Fitting an antibody to a Streptomyces carrier domain

The surface this antibody covers is a mostly helical patch on a carrier domain-containing protein from Streptomyces. It offers a tyrosine, leucines, valines and a glycine, interspersed with glutamines and charged residues.

Target sequence: MQKNAGAEATTLPWLQTTVREVLQLAESEEVAARTLRELAATSLQTVGVQYRILRESAVQVEMSELIGDTTVAELAALIDGRRQSAA

The binder is an Fv, with heavy (VH) and light (VL) variable domains: VH: QVQLQQSGPRLVRPSQTLSLTCAISGDSISSSSEAWSWIRQSPSRGLEWLGRTFYDGKWNNDYAVSVKSRITVNPDTSRNQFTLQLNSVTPEDTALYYCARETIIPFSVIPLYFDYWGQGTLVTVSS VL: QSALTQPASVSGSPGQSITISCTGTSSDIGSYNLVNWYQQHPDKAPKVLLYEVSKRPSGVSSRFSGSKSGNTASLTISGLQAEDQADYHCSSFDLGTGTVFGGGTKLTVL

Backbone model:
């Protein structure tokens, strides 16, 4: 019970920071409820987010998962789910 | 002018560790817009990227899957140089080894291209 | 076995245009516009000619141009000159393995 809640809490804050850094957004910018497309990510910035996710979390996400309708919050949940499956 | 100068032994016995050093002049190893890579070249495999080190507020490493279990790339900021260590070598590790400066995109750290290369060190792995 | 496939050799006469292909997969060339080309003369380190498919660094002749379609990138050398005789290597970005290279193409200028 305790382990599942703790694991889920760490990805979203980290991913929001990563998205703001790679897309060069203000620290105050709301990103969690938005897609990378809504945040106007360029193709190269989207690759940057994909690469940072792999390096920082050891989870591979597909480009289709990043350019689609998945919000940053939903992406964080997907990453957390894959971490537990890979363990 | 940026220059990369390589040094290290040219003959290594099987099962030992291959160690090479790349000294940097005209740039800082701690530059946040570059990564520092090792690449090798052989007739049978062509060019093969092995791994890199880079600084983005902390030191980071990325290694090619083919050598990930055997490779270490270490920065030495006091000497402005970086090293390659490749453990448990076999004759298949015989190659011409290059160090290279890799231009990267800050924050994303995506590798772009290698703009400065060392002179190359031919390392033979033989008993 | 190289990650990217290039022809082993290509030849041309001075003044001609030649094209060198570099074929990868959907996981590298097909997914990313991060294809580079390097020229390597005998006994020398490679030198970047093109990056991000078609961009030329300062000092590289406009005779060198690049493109990609699907999983295949191409380097075109127009107005072929004797000094273009060299080995040519492509590289790309693969998310899981990092930078990957082709096997190289030897260009002979006849």
């Amino acid at each position: 019970m305790q382990k599942n809640a703790g694991a889920e809490a760490t990805t979203l804050p980290w991913l929001q920071t990563t998205v703001r850094e790679v897309l060069q957004l203000a620290e105050s910018e709301e990103v969690a409820a938005r897609t990378l497309r809504e945040l106007a990510a360029t193709s190269l910035q989207t690759v940057g987010v994909q690469y940072r996710i792999l390096r920082e979390s050891a989870v591979q996400v597909e480009m289709s998962e990043l350019i689609g309708d998945t919000t940053v919050a939903e992406l964080a949940a997907l990453i957390d789910g894959r971490r537990q499956s890979a363990a | 002018q940026v220059q990369l100068q390589q040094s290290g032994p040219r003959l290594v016995r099987p099962s030992q560790t291959l160690s090479l050093t790349c000294a940097i002049s005209g740039d800082s190893i701690s530059s946040s817009s570059e990564a520092w890579s090792w690449i090798r070249q052989s007739p049978s495999r062509g060019l093969e990227w092995l791994g890199r080190t880079f600084y983005d507020g902390k030191w980071n490493n990325d290694y090619a899957v083919s050598v990930k279990s055997r490779i270490t790339v270490n920065p030495d900021t006091s000497r402005n140089q970086f090293t390659l260590q490749l453990n448990s070598v076999t004759p298949e590790d015989t190659a011409l080894y290059y160090c290279a400066r890799e231009t990267i995109i800050p924050f994303s750290v995506i590798p772009l291209y290698f703009d400065y290369w060392g002179q190359g060190t031919l390392v033979t792995v033989s008993s | 076995q190289s990650a990217l496939t290039q022809p082993a050799s290509v030849s041309g006469s001075p003044g001609q245009s030649i094209t060198i292909s570099c074929t990868g997969t959907s996981s590298d060339i097909g997914s990313y516009n991060l294809v580079n080309w390097y020229q390597q003369h005998p006994d020398k380190a490679p030198k970047v000619l093109l990056y991000e498919v078609s961009k030329r660094p300062s000092g590289v002749s406009s005779r060198f141009s690049g493109s990609k379609s699907g999983n295949t990138a191409s380097l075109t050398i127009s107005g072929l000159q004797a000094e273009d005789q060299a080995d040519y290597h492509c590289s790309s970005f693969d998310l899981g393995t990092g930078t990957v290279f082709g096997g190289g193409t030897k260009l002979t200028v006849l």

All structures here are computed, and each reported effect rests on how a prediction rates the interface, with nothing measured. Numbering runs sequentially along each chain. Binder positions are marked VH or VL, and unmarked residues belong to the target.

At the start, CDR-H3, the third binding loop of VH, reaches E21, V22 and the stretch from L44 to R55. VL Y32, VL F93 and VL L95 gather around Q50 and Y51, while VH F54 and VH D62 meet R55.

1. In CDR-H3, VH F107 rests against E21 and makes a backbone hydrogen bond to target R52. Is F to P at position 107 something I'd regret ordering? Result: Probably; predicted binding gets much worse, and no reliable pose emerges. Proline removes the aromatic ring, lacks an amide hydrogen and restricts the backbone, any of which could hurt here.

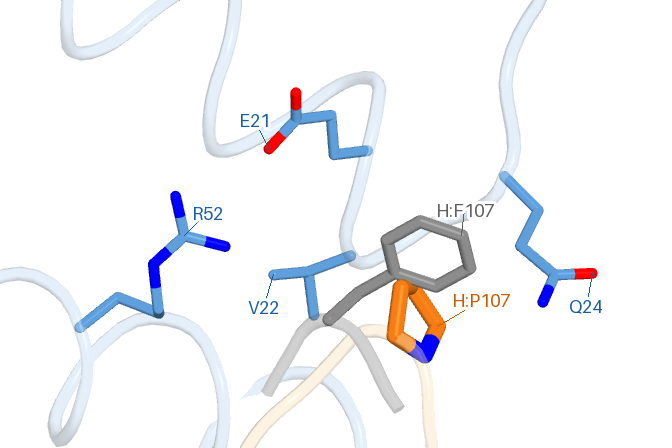
F to P at VH position 107, overlaid on the earlier pose, with the old side chain gray, the new one orange and target E21, V22, Q24 and R52 blue. Here and below, any dashes link polar atoms that lie close in one sampled model; a bond that most other predictions lack is treated as absent in the text.

2. VH I110, in the same loop, contacts L44, V47 and G48. With I to V at position 110, would the complex be more or less stable? Result: More stable, by prediction, and the mutation is kept. Valine touches V47 and Y51, and VH F107 now reaches Q24. The smaller side chain may let the loop settle more comfortably.

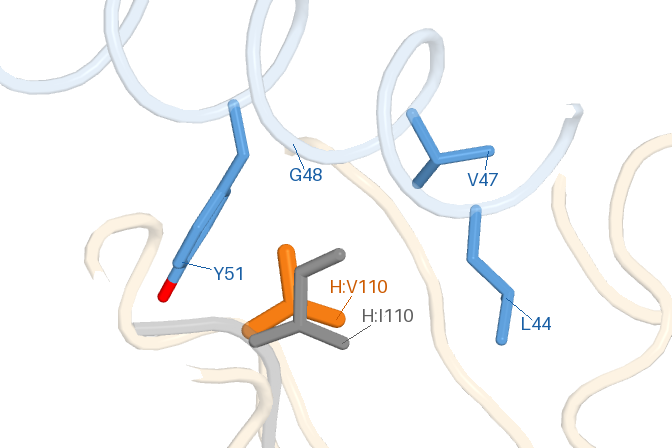
I to V at VH position 110, with target L44, V47, G48 and Y51.

3. VH V109 lies against Y51 and R55, and VH V110 against V47 and Y51. Is V to F at position 109, with V to I at position 110, likely to gain or lose affinity? Result: It is predicted to lose a great deal. The binder sits differently, with phenylalanine grazing V47 and Q50 and isoleucine meeting Q50 and Y51. Enlarging both neighbours may crowd the loop.

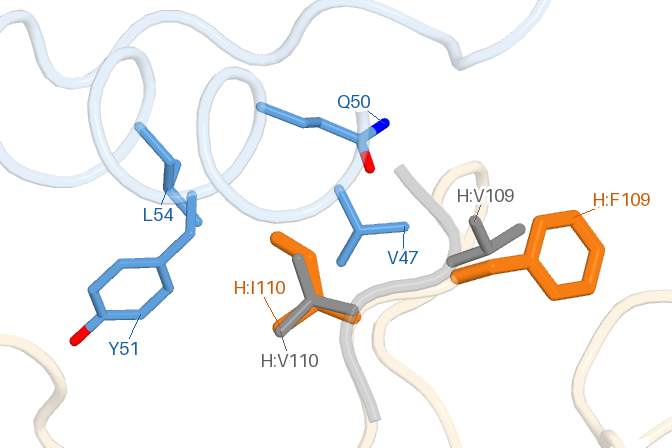
V to F at VH position 109 and V to I at 110, with the old binder overlaid on the new pose beside target V47, Q50, Y51 and L54.

4. VL L34 in CDR-L1 touches L44, and VL F93 in CDR-L3 touches Y51. Does L to Y at position 34, with F to Y at position 93, weaken binding? Result: Yes, severely in the prediction, which cannot place the binder with confidence. Hydroxyl groups may suit these hydrophobic contacts poorly, though neither mutation is tested alone.

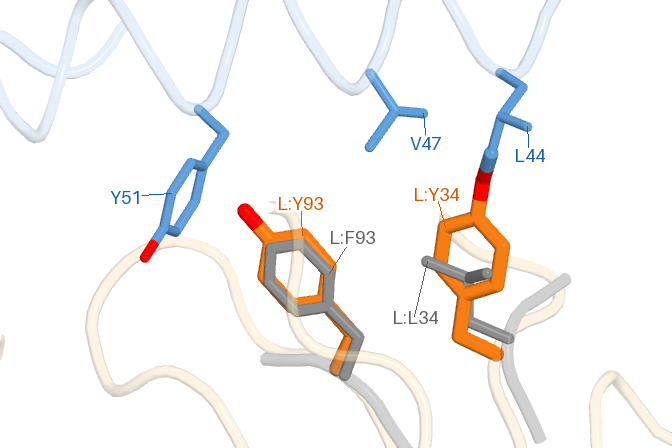
L to Y at VL position 34 and F to Y at 93, with target L44, V47 and Y51.

5. VL L95 in CDR-L3 nestles among Q50, Y51, L54 and Q60. Would I regret ordering L to I at position 95? Result: Probably; modelled binding gets worse. Isoleucine loses Q60, although VL F93 picks up V47. Branching nearer the backbone seems to fit this spot less well.

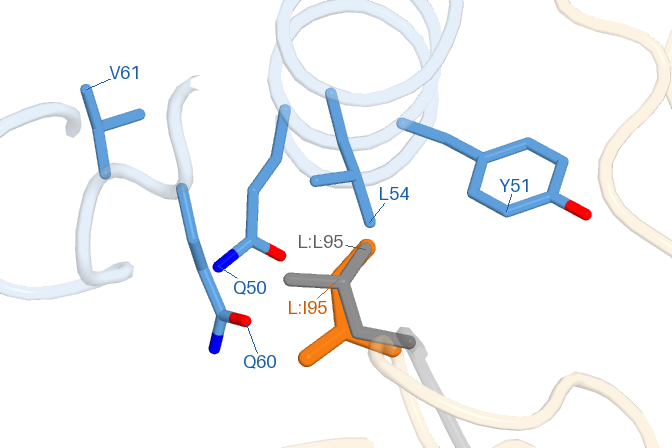
L to I at VL position 95, with target Q50, Y51, L54, Q60 and V61.

6. VH S31 in CDR-H1 has no consistent contact with the target. Would S to I at position 31 make the complex more or less stable? Result: Far less stable, as computed. The pose changes, yet isoleucine makes no lasting contact either, so the contacts do not explain the loss.

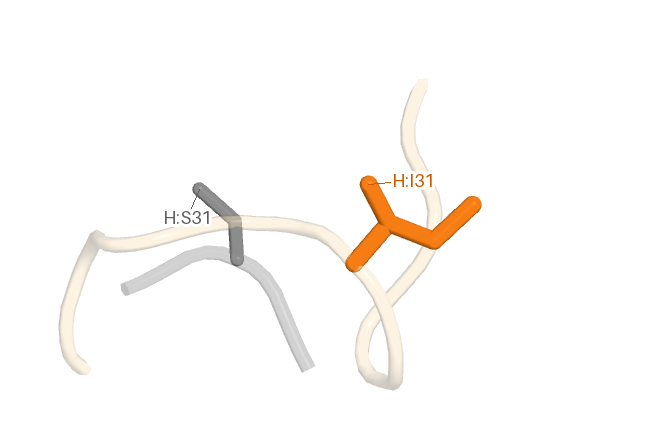
S to I at VH position 31, with the old binder overlaid on the new pose and no target residue near enough to draw.

7. VH P111 in CDR-H3 sits against Y51. Is P to I at position 111 likely to gain or lose affinity? Result: A large loss is predicted. Isoleucine has no stable hold on the target and the binder shifts. VH F107 leaves Q24 and VH S108 leaves V22, though VL F93 gains V47. Proline's rigidity probably helps shape the loop.

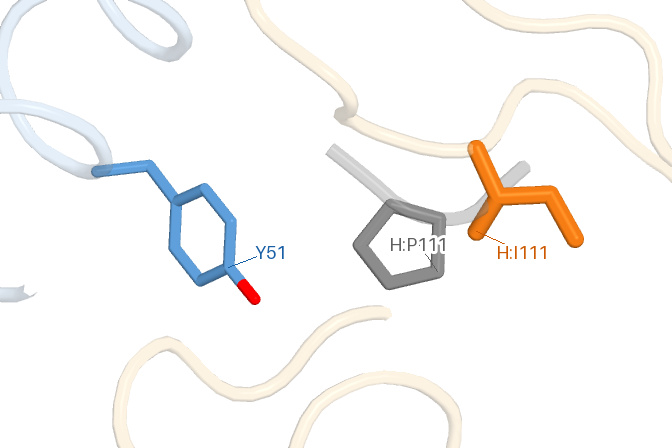
P to I at VH position 111, with target Y51.

8. VH N61 in CDR-H2 only brushes R55, while VL L95 meets Q50, Y51, L54 and Q60. Does N to L at VH position 61, with L to I at VL position 95, weaken binding? Result: Yes, it is predicted to. The new leucine makes no regular contact, and isoleucine retains only Q50 and Y51. Round 5 suggests the VL mutation could account for the decline.

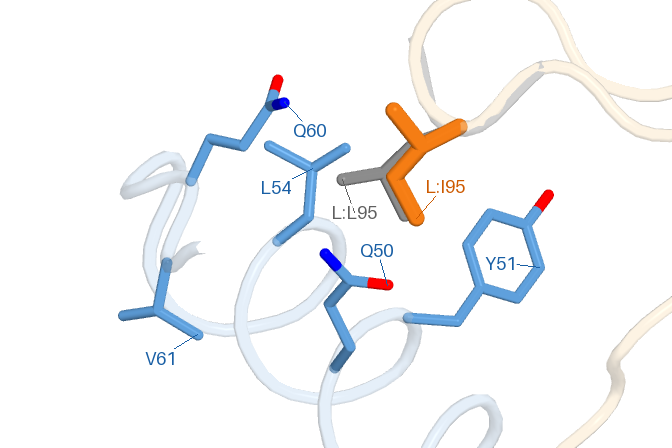
L to I at VL position 95, with target Q50, Y51, L54, Q60 and V61.

9. The best design so far still has VH P111 against Y51. Is P to D at position 111 an order I'd regret? Result: Probably; predicted binding falls sharply, leaving no trustworthy pose. With both a hydrophobic and a charged replacement faring badly, losing proline's backbone constraint is a plausible shared cause.

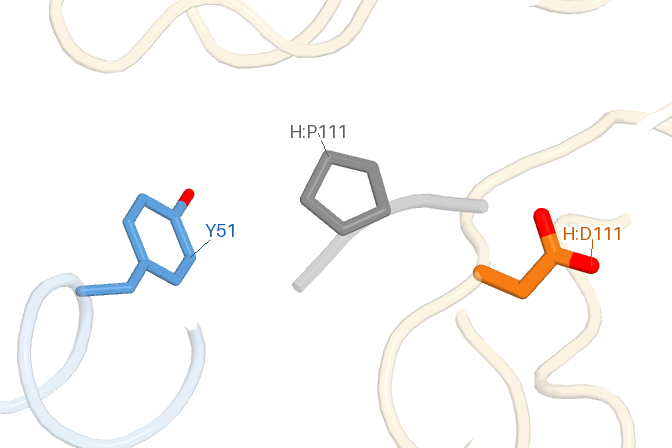
P to D at VH position 111, overlaid on the earlier pose beside target Y51.

10. VL G96 in CDR-L3 just grazes L54. With G to K at position 96, would the complex be more or less stable? Result: More stable in the model, so lysine joins VH V110 in the best design so far. It only skims L54 and Q60, too lightly to explain the gain.

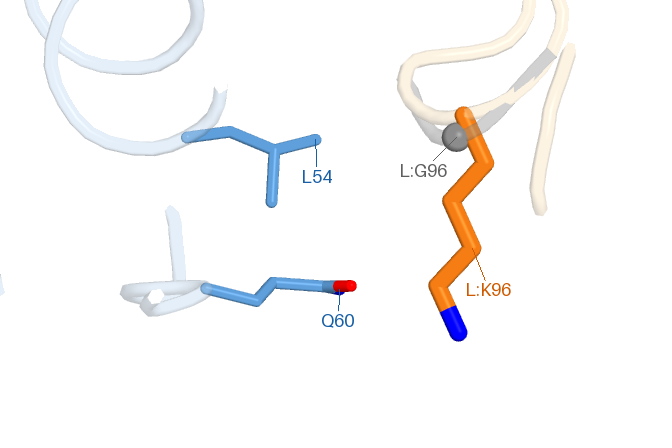
G to K at VL position 96, with target L54 and Q60.

11. VH S108 in CDR-H3 tucks against V22 and G48. Is S to D at position 108 likely to gain or lose affinity? Result: It is expected to lose affinity. Aspartate keeps only V22. VH L112 gains L44, but VH R52 loses its hydrogen bond to Y51 and VH F107 loses Q24. A larger, charged group probably fits poorly against the helix at G48.

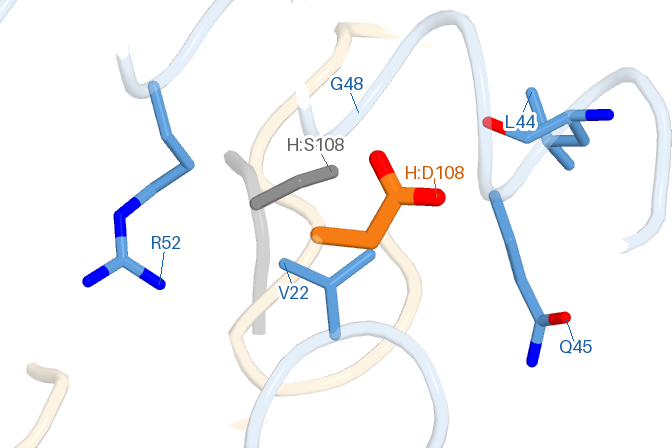
S to D at VH position 108, with target V22, L44, Q45, G48 and R52.

12. VH S108 contacts V22 and G48, and VH V109 contacts Y51 and R55. Does S to A at position 108, with V to F at position 109, weaken binding? Result: No, predicted binding strengthens, and both mutations carry forward. Alanine keeps serine's partners, while phenylalanine only brushes Y51 and target R52. VH I105 gains V47, and VH P111 leaves Y51. Small, nonpolar alanine may suit the spot beside G48, but the credit belongs to the pair.

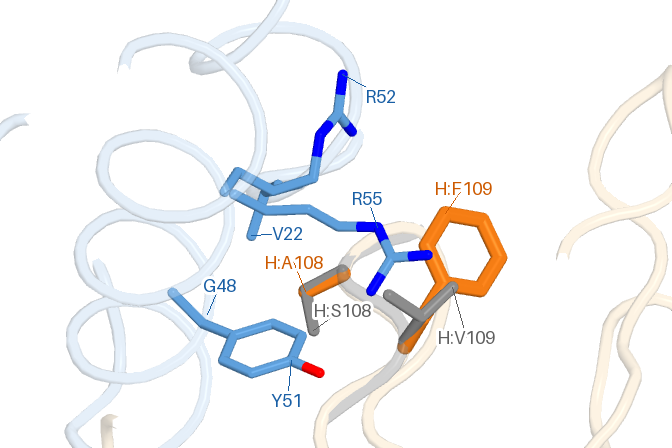
S to A at VH position 108 and V to F at 109, with target V22, G48, Y51, R52 and R55.

13. VH F54 in CDR-H2 leans on R55. VH F107 touches E21 and Q24 and makes its backbone hydrogen bond to target R52. Would I regret ordering F to G at position 54 with F to M at position 107? Result: Probably; computed binding gets worse. Glycine gives up R55, and methionine keeps E21 and the hydrogen bond but loses Q24. VH A108 gains target R52, while VH R52 loses its bond to Y51 and VH I105 leaves V47. The loss of either ring's broad surface could be responsible.

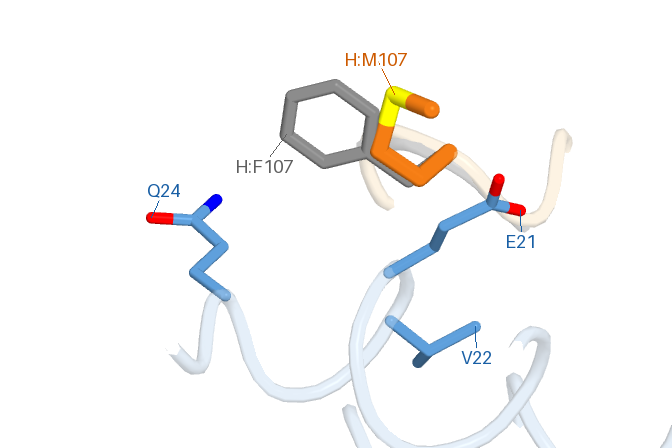
F to M at VH position 107, with target E21, V22 and Q24.

14. VH I105 in CDR-H3 covers L44 and V47, while VL L34 now scarcely reaches L44. Would I to A at VH position 105, with L to F at VL position 34, make the complex more or less stable? Result: Less stable, by prediction. Alanine keeps only L44, although phenylalanine meets L44 and V47 and VH P111 regains Y51. Bulk supplied from VL may be an imperfect substitute for the isoleucine.

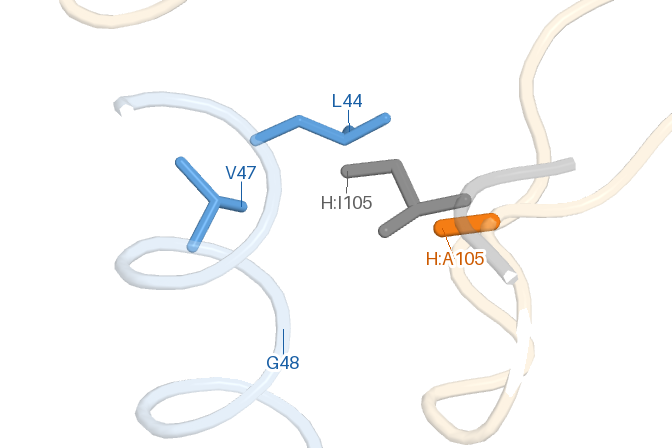
I to A at VH position 105, with target L44, V47 and G48.

15. VH I105 remains against L44 and V47 in the best design so far. Is I to Y at position 105 likely to gain or lose affinity? Result: A loss is predicted. Tyrosine keeps L44 but trades V47 for Q45, to which it hydrogen bonds. VH L112 and VL L34 close on L44, while VH F107 loses Q24. As in round 14, a medium aliphatic side chain seems the better fit.

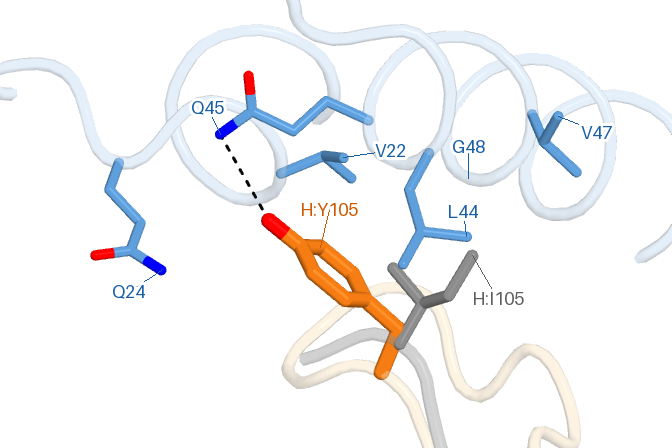
I to Y at VH position 105, with target V22, Q24, L44, Q45, V47 and G48.

The best design overall comes from round 12. It carries VH A108, VH F109, VH V110 and VL K96, and its confidently predicted interface ranks far above the starting one.

Final sequence: VH: QVQLQQSGPRLVRPSQTLSLTCAISGDSISSSSEAWSWIRQSPSRGLEWLGRTFYDGKWNNDYAVSVKSRITVNPDTSRNQFTLQLNSVTPEDTALYYCARETIIPFAFVPLYFDYWGQGTLVTVSS VL: QSALTQPASVSGSPGQSITISCTGTSSDIGSYNLVNWYQQHPDKAPKVLLYEVSKRPSGVSSRFSGSKSGNTASLTISGLQAEDQADYHCSSFDLKTGTVFGGGTKLTVL

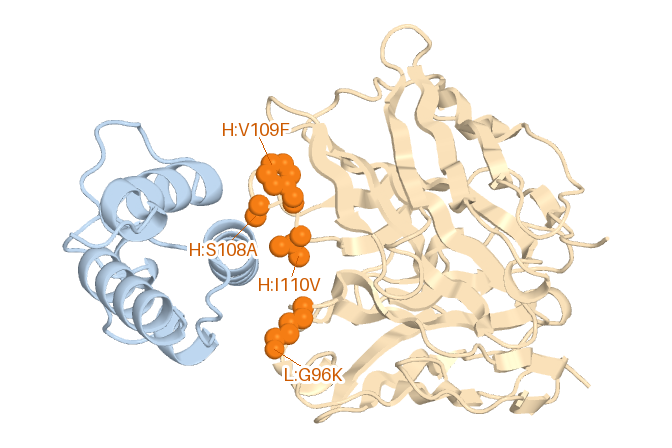
The final complex, with the target pale blue, the binder pale orange and side chains that differ from the start as orange spheres.

For this target, the predictions favor a closely fitted, largely hydrophobic CDR-H3. That means isoleucine at VH 105 over L44 and V47, phenylalanine at VH 107 by E21 and Q24, a small uncharged residue at VH 108 against V22 and G48, and valine at VH 110 on V47 and Y51. Phenylalanine at VH 109 depends on its company, faring well between alanine and valine and badly between serine and isoleucine.

Around that loop, the favored design holds Y51 with VL F93, VL L95 and a hydrogen bond from VH R52. VL Y32 hydrogen bonds to Q50, VL E52 lies against L44, and R55 meets the ring of VH F54 and a salt bridge from VH D62. Lysine is preferred to glycine at VL 96, for unclear reasons.

The predictions argue against replacing VH P111, putting proline at VH 107 or aspartate at VH 108, pairing tyrosines at VL 34 and 93, and using isoleucine at VL 95 or VH 31.